# Side-chain swaps in an antibody against a Macrococcus DUF2922 protein

The target was a DUF2922 domain-containing protein from Macrococcus, possibly just one domain of it. The site was a mostly helical surface with adjoining loops, and the binder was an antibody Fv.

Target sequence: MKPVLAYYLLHTIQLHHREPLTYEQLKNLTVNPLSEIEEQHFDAEIARLKQEKLITLDSAITLTFTGEAVLQQHKADLKFNEED

Starting antibody: VH: DVQLQESGPSLVKPSQTLSLTCSVTGDSITRGFWSWIRKFPGNRLEYMGYVATSDYTFYNPSLKSRISITRDTSKNQYYLDLNSVTTEDTATYYCANPGNGYWGQGTLVTVSA VL: DIVLTQSPATLSVTPGNSVSLSCRASQSVLRFLHWYQQKSHESPRLLIKAASWRVSGIPSRFSGSGSGTDFTLSINSVETEDFGMYFCQQDFISSSTFGGGTKLEIK

Predicted complex (target, then binder):
């Protein structure tokens, strides 16, 4: 689930760059009945993204320049049509 | 406040290149996804493409090699070039960062002999 | 391309009543589905992003729900200024697409 979860998180953070989300707000958007993502996977993935310097996590979460570059590569390469 | 403003010709002849400029104030275009979107008669919206960080571009496959989107970060402007236009390219053209709610006012471009 | 199908095409409503607008995607877009309002002679106005996040300044009578392929925009107690076109957009993949729209008109 890692590449899809990483993409989901980076994309969501970018969508809110003008009004950055707190950790809890991002968790609530990510870990809910509609997303199929589990809380332990969320916490682990945020820690990984921070360690790879793709995000910053202070009072709110934002993408680094490197994180934005990773996001745009994912958007270009993704094929989510499972029937293919 | 972030403002986007389209500028360019309102009339272009078939087979020519349609060239538009988006001037952005209130935010820097060095980051994010800066798009062109057009609205055809009959309310159909088409996402044309974007320019992003490090001049990375994406173009709608339906436009293939006819489209070019570029930017000049020193002017905080980005541009649309659409080659070999036909009357089917008549539309209102918007520059936008739509996921963040930034839209220009739109400019009607008519392609006519 | 991911096709977004909006229904109904036209929705007639008396002010004060509530409505729901549907957007269905041909494949999962997770939560990356956005809702816009566009009135005559205006640019699209972002109402809801990421399926359910109401944009700052948008009245609380607007709400969004859904994920994957089935999404709904709800308007409780429609007001006269709400009439116009409503579009959904996915930006899950770079080849972003829009729905065909729902026209909300006075009954």
């Amino acid at each position: 689930m890692k590449p899809v979860l990483a993409y989901y998180l980076l994309h969501t953070i970018q969508l809110h760059h003008r009004e950055p989300l707190t950790y809890e707000q991002l968790k609530n958007l990510t870990v809910n009945p509609l997303s199929e993502i589990e809380e332990q996977h969320f916490d682990a993935e945020i820690a990984r993204l921070k360690q790879e310097k793709l995000i910053t996590l202070d009072s709110a979460i934002t993408l680094t320049f490197t994180g934005e570059a990773v996001l745009q590569q994912h958007k270009a390469d993704l094929k989510f049509n499972e029937e293919d | 406040d972030v403002q986007l403003q389209e500028s360019g010709p309102s009339l272009v002849k078939p087979s020519q290149t349609l060239s538009l400029t988006c001037s952005v104030t209130g935010d820097s275009i060095t980051r994010g996804f800066w798009s062109w979107i057009r609205k055809f008669p009959g309310n159909r919206l088409e996402y044309m493409g974007y320019v992003a960080t490090s001049d990375y571009t994406f173009y709608n496959p339906s436009l293939k090699s006819r489209i070019s989107i570029t930017r000049d970060t020193s002017k905080n402007q980005y541009y649309l070039d659409l080659n070999s236009v036909t009357t089917e390219d008549t539309a209102t053209y918007y520059c936008a960062n739509p996921g963040n709610g930034y839209w220009g006012q739109g400019t009607l471009v008519t392609v006519s002999a | 391309d991911i096709v977004l199908t909006q229904s109904p095409a036209t929705l007639s409503v008396t002010p004060g009543n509530s409505v729901s607008l549907s957007c269905r995607a041909s494949q999962s877009v997770l939560r990356f589905l956005h809702w816009y309002q566009q009135k005559s002679h205006e640019s699209p106005r972002l109402l809801i992003k990421a399926a359910s996040w109401r944009v700052s300044g948008i009245p609380s009578r607007f709400s969004g729900s859904g994920s994957g392929t089935d999404f709904t925009l709800s308007i409780n107690s429609v007001e006269t200024e709400d009439f116009g076109m409503y579009f959904c957009q996915q930006d899950f993949i770079s080849s972003s697409t829009f729905g065909g729209g729902t026209k909300l008109e006075i009954k």

Nothing was measured in a lab: every structure and outcome here was computed. Antibody residues are tagged HC (heavy chain) or LC (light chain) and numbered sequentially along each chain; untagged residues belong to the target. Each design was built from and compared with the parent, the best design up to that point.

## LC F32L

Predicted binding was weaker with LC F32L, in CDR-L1. LC Phe32 had rested against Tyr8, His11 and Leu15, and the smaller leucine probably covered that patch less well. The design had no reliable pose to confirm this.

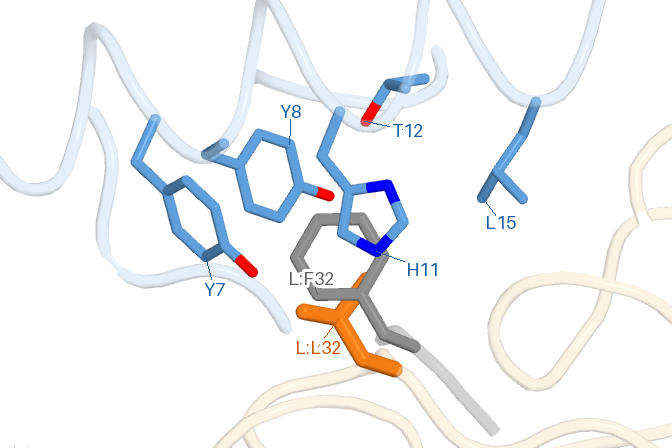
LC F32L overlaid on the parent's pose near Tyr8, His11 and Leu15, with the old side chain gray, the new one orange and target residues blue. Dashes in these pictures mark polar contacts in a single prediction; only those that persist from model to model count as bonds in the text.

## LC F32L and LC W53Y

Pairing LC F32L with LC W53Y, in CDR-L2, was computed to be unfavorable. LC Trp53 had spanned His16, Leu21 and Leu29, and tyrosine offered less surface. However, the pose was uncertain, and LC F32L alone could account for the decline.

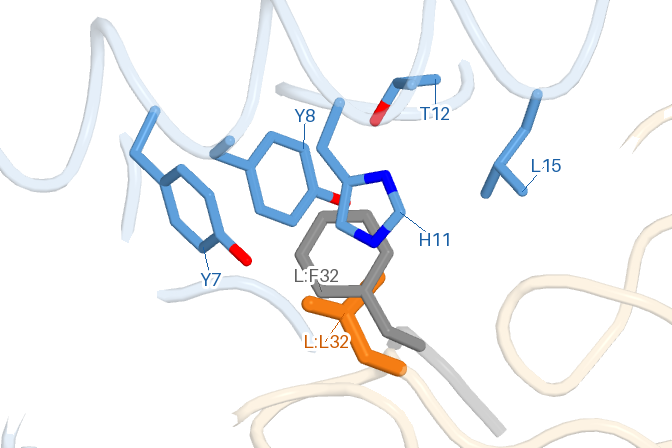
LC F32L overlaid on the parent's pose beside Tyr8, His11 and Leu15.

## LC F92D

LC F92D, in CDR-L3, weakened predicted binding. LC Phe92 had leaned on Tyr7 and hydrogen-bonded to it through its own backbone. No dependable pose emerged, but a small, charged aspartate was probably a poor partner for that ring.

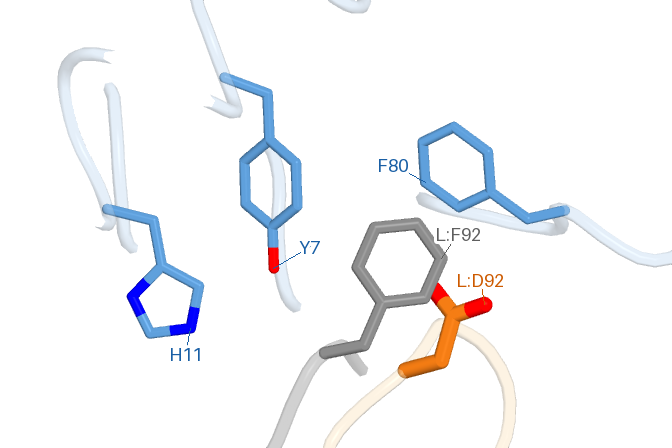
LC F92D placed on the parent's pose near Tyr7, His11 and Phe80.

## HC T53L

With HC T53L, in CDR-H2, predicted binding was much stronger. Threonine had hydrogen-bonded to Glu68. Leucine instead nestled against Phe65, Glu68 and Ala69, keeping the backbone bond to Gln72. The added nonpolar contact apparently outweighed the lost hydrogen bond. This design became the parent.

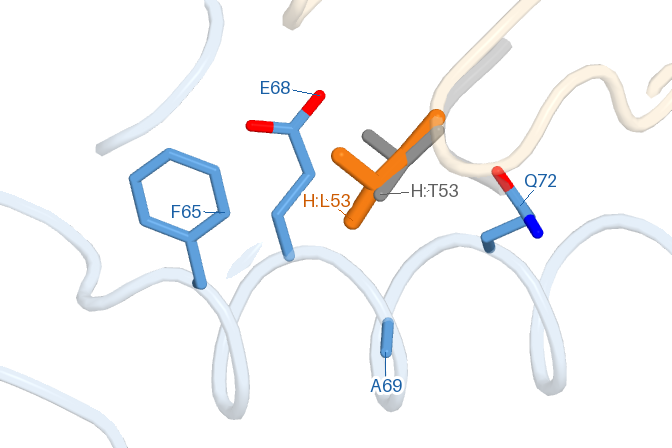
HC T53L among Phe65, Glu68, Ala69 and Gln72.

## HC T30W and LC F92W

Together, HC T30W in CDR-H1 and LC F92W were computed to be strongly unfavorable. HC Trp30 lay against Phe65, which threonine had only grazed, and LC Trp92 reached beyond Tyr7 to Val4 and Tyr8. Meanwhile, HC Leu53 lost contact with Glu68, and LC Arg31 with Tyr8. The bulky rings may have disturbed their neighbors, though neither could be blamed individually.

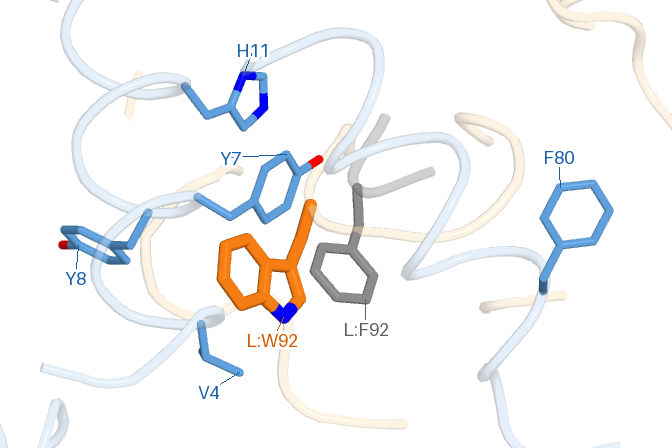
LC F92W beside Val4, Tyr7 and Tyr8.

## LC F32Y

Predicted binding was much weaker after LC F32Y, which added just one hydroxyl. The snug spot among Tyr8, His11 and Leu15 may have offered that group neither room nor a partner, but the pose was too uncertain to tell.

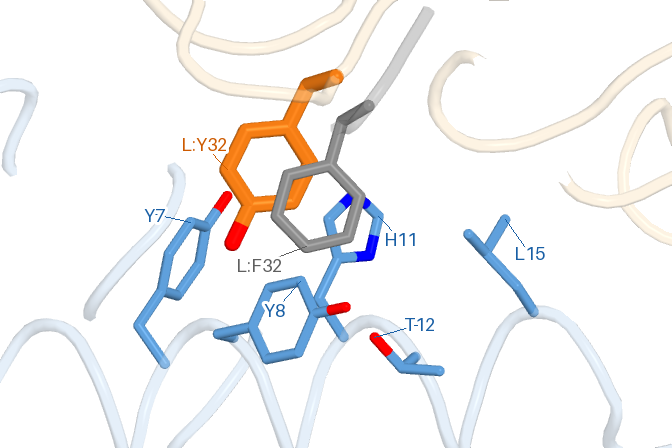
LC F32Y overlaid on the parent's pose near Tyr8, His11 and Leu15.

## HC R31L

HC R31L, in CDR-H1, was computed to be unfavorable. Leucine still touched Phe65 and Glu68, but it lost arginine's salt bridge to Glu68 and its hydrogen bonds to the backbone of Leu63 and Thr64. Those polar links probably mattered.

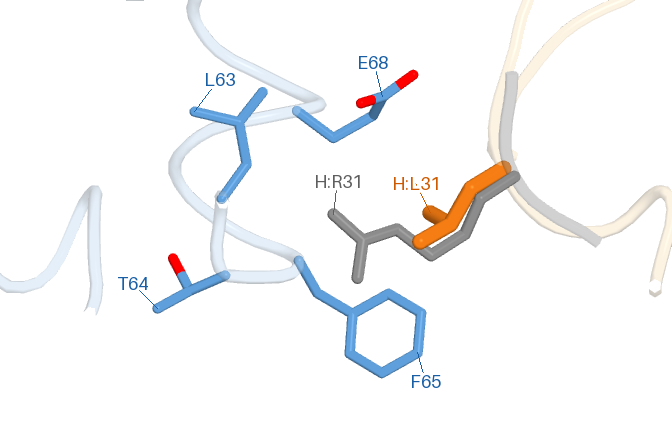
HC R31L near Leu63, Thr64, Phe65 and Glu68.

## HC L53I and LC D91S

Combining HC L53I with LC D91S, in CDR-L3, left predicted binding far weaker. Isoleucine branches closer to the backbone and may have fitted Phe65 and Ala69 differently, while serine may have missed LC Asp91's side-chain hydrogen bond to His11. No trustworthy pose emerged, and the two effects could not be separated.

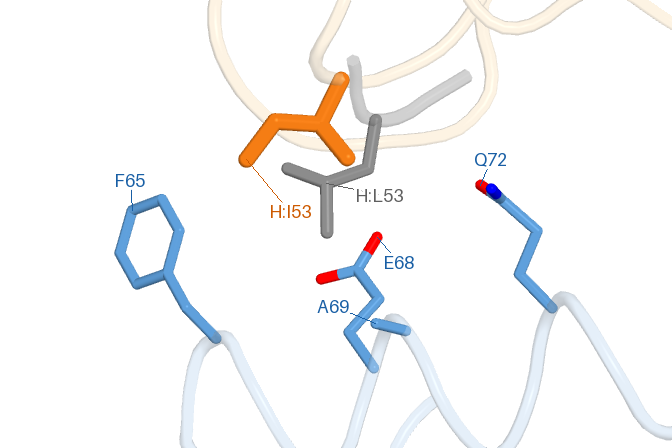
HC L53I placed on the parent's pose near Phe65, Glu68 and Ala69.

## HC L53T and HC Y102P

Predicted binding was stronger with HC L53T plus HC Y102P, in CDR-H3. HC Thr53 regained its hydrogen bond to Glu68. HC Pro102 gave up tyrosine's packing and hydrogen bond with Arg18 and made no lasting contact, while HC Tyr50 newly engaged Gln72.

This design differed from the start only by HC Y102P, so proline accounted for its advantage over the start. Its own contacts did not explain why; it may have reshaped the loop. The design became the parent.

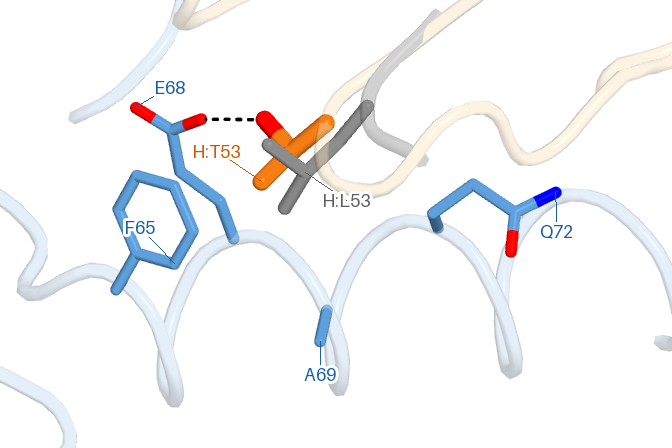
HC L53T beside Phe65, Glu68, Ala69 and Gln72.

## LC K49E and LC S94G

The framework swap LC K49E, together with LC S94G in CDR-L3, sharply weakened predicted binding. LC Lys49 had hydrogen-bonded to the Leu15 backbone and touched His16; glutamate merely rested on Leu15. LC Ser94 had bonded to the backbone of Lys75 and Ala76; glycine only brushed Lys75. Both swaps removed hydrogen-bond donors, and either could have been responsible.

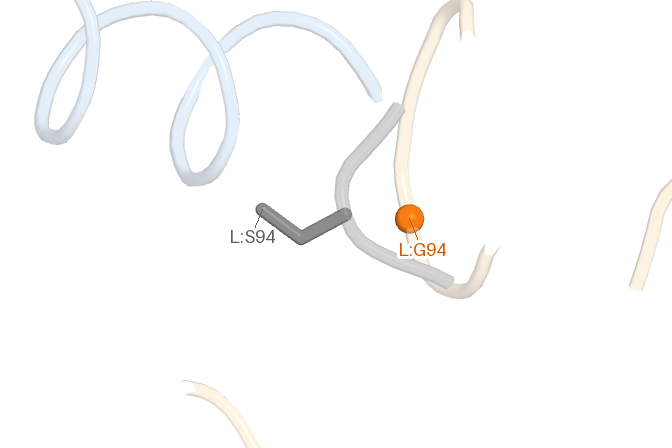
LC S94G with the parent overlaid on the new pose and no target residue near enough to draw.

## HC G32D and LC L30V

HC G32D in CDR-H1 and LC L30V in CDR-L1 left predicted binding essentially unchanged. Aspartate added hydrogen bonds to Gln14 and His17 and a salt bridge to Arg18, and valine settled against Tyr8, which leucine had only skimmed. But HC Asn100 lost contacts with Leu15, His17 and Arg18, perhaps cancelling the gains. The parent stayed.

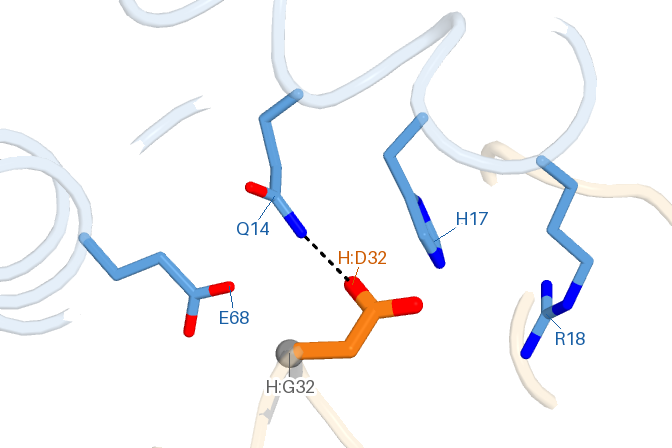
HC G32D near Gln14, His17, Arg18 and Glu68.

## HC G101S and LC S56T

The computed effect of HC G101S in CDR-H3 and LC S56T in CDR-L2 was neutral. Like glycine, HC Ser101 hardly reached Arg18, and LC Thr56 kept serine's hydrogen bond to Glu19. These modest swaps preserved their roles, and neither was carried forward.

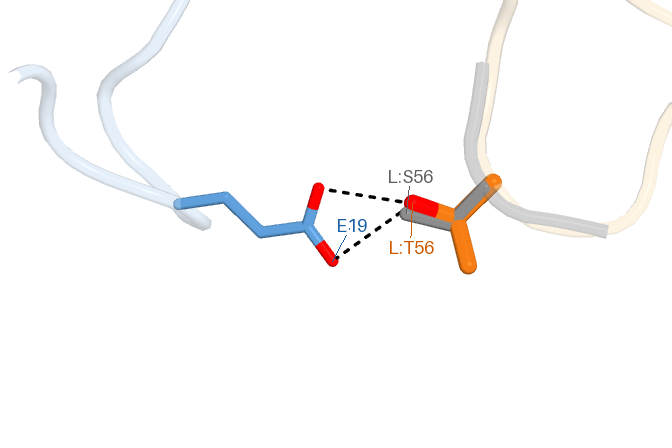
LC S56T beside Glu19.

## HC T53L and HC N100D

HC T53L with HC N100D, in CDR-H3, was computed to be favorable. Leucine again covered Phe65, Glu68 and Ala69. HC Asp100 traded asparagine's contacts with Leu15 and His17 for a salt bridge to Arg18, which HC Pro102 now touched too. The charges were complementary, but leucine had helped before, so aspartate's share was unknown. This became the parent.

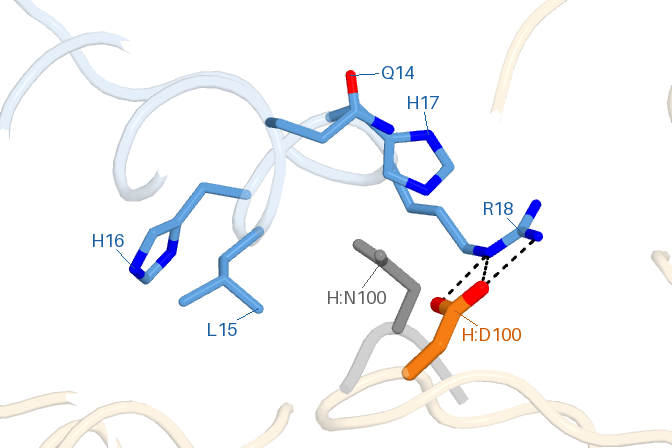
HC N100D near Leu15, His17 and Arg18.

## LC F32N and LC D91S

Predicted binding fell steeply with LC F32N and LC D91S. The pair removed the ring facing Tyr8, His11 and Leu15 and the carboxylate bonded to His11. Losing both plausibly undermined that patch, though no credible pose was found.

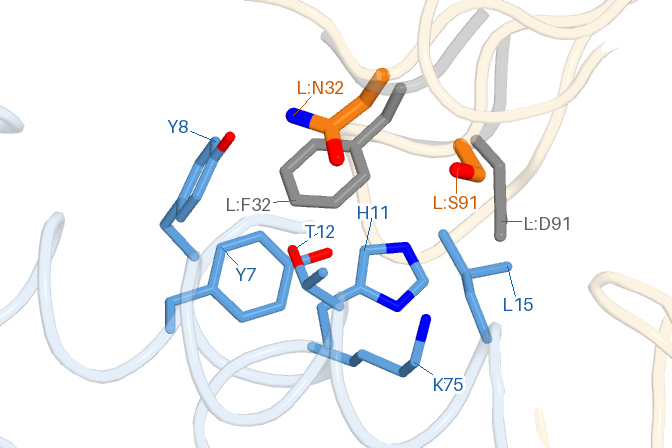
LC F32N and LC D91S overlaid on the parent's pose around Tyr8, His11 and Leu15.

## HC P102E and LC R31F

HC P102E alongside LC R31F, in CDR-L1, was computed to be highly unfavorable. Glutamate replaced proline's packing against Arg18 with a salt bridge, and phenylalanine touched Tyr8 as arginine had. HC Val2 lost contact with Arg18, but overall the contacts did not explain so large a drop.

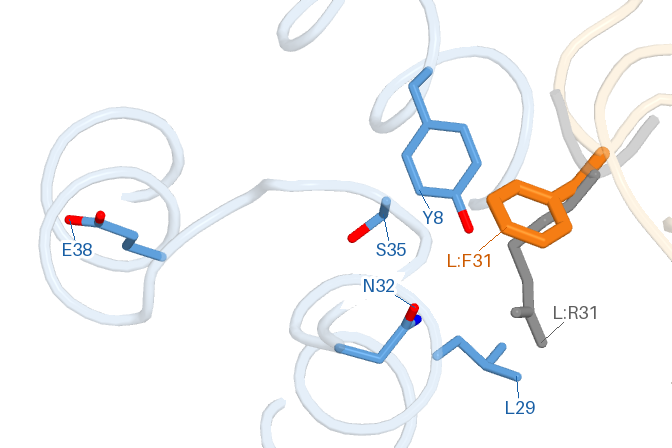
LC R31F near Tyr8, Leu29 and Asn32.

## HC F58W and LC W53S

Predicted binding was weaker with HC F58W, in CDR-H2, and LC W53S. Neither ring at HC 58 held a lasting target contact. LC Ser53 hydrogen-bonded to His16 but could not reach Leu21 or Leu29. That lost nonpolar coverage was the likelier cause, although it was not tested alone.

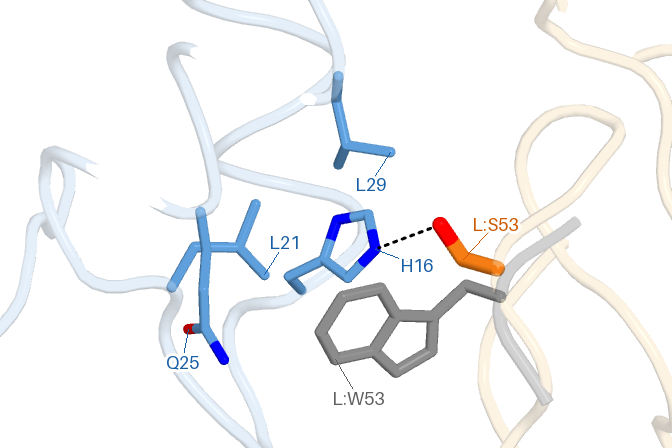
LC W53S near His16, Leu21 and Leu29.

## The best design

The best design carried HC T53L, HC N100D and HC Y102P on an unchanged light chain. Its interface was modelled with confidence, and its predicted binding was much stronger than the start's.

Final antibody: VH: DVQLQESGPSLVKPSQTLSLTCSVTGDSITRGFWSWIRKFPGNRLEYMGYVALSDYTFYNPSLKSRISITRDTSKNQYYLDLNSVTTEDTATYYCANPGDGPWGQGTLVTVSA VL: DIVLTQSPATLSVTPGNSVSLSCRASQSVLRFLHWYQQKSHESPRLLIKAASWRVSGIPSRFSGSGSGTDFTLSINSVETEDFGMYFCQQDFISSSTFGGGTKLEIK

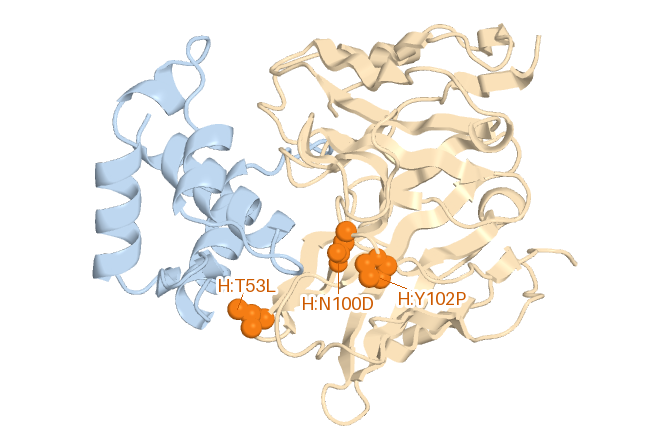
The final complex, with the target pale blue, the antibody pale orange and side chains that differ from the start as orange spheres.

## What this target wants

The predictions favored phenylalanine at LC 32 against Tyr8, His11 and Leu15, and at LC 92 against Tyr7. Around Phe65 and Glu68, they favored nonpolar leucine at HC 53 and charged arginine at HC 31. Near Arg18, they preferred proline to tyrosine at HC 102.

Evidence from paired swaps was less certain, but it supported keeping the broad ring of LC Trp53, the hydrogen bonds of LC Lys49, LC Asp91 and LC Ser94, and the acidic HC Asp100.

The predictions argued against shrinking or hydroxylating LC Phe32, putting an acid at LC 92, removing the charge at HC 31, or placing tryptophans at HC 30 and LC 92 together. Extra contacts alone did not reliably strengthen predicted binding.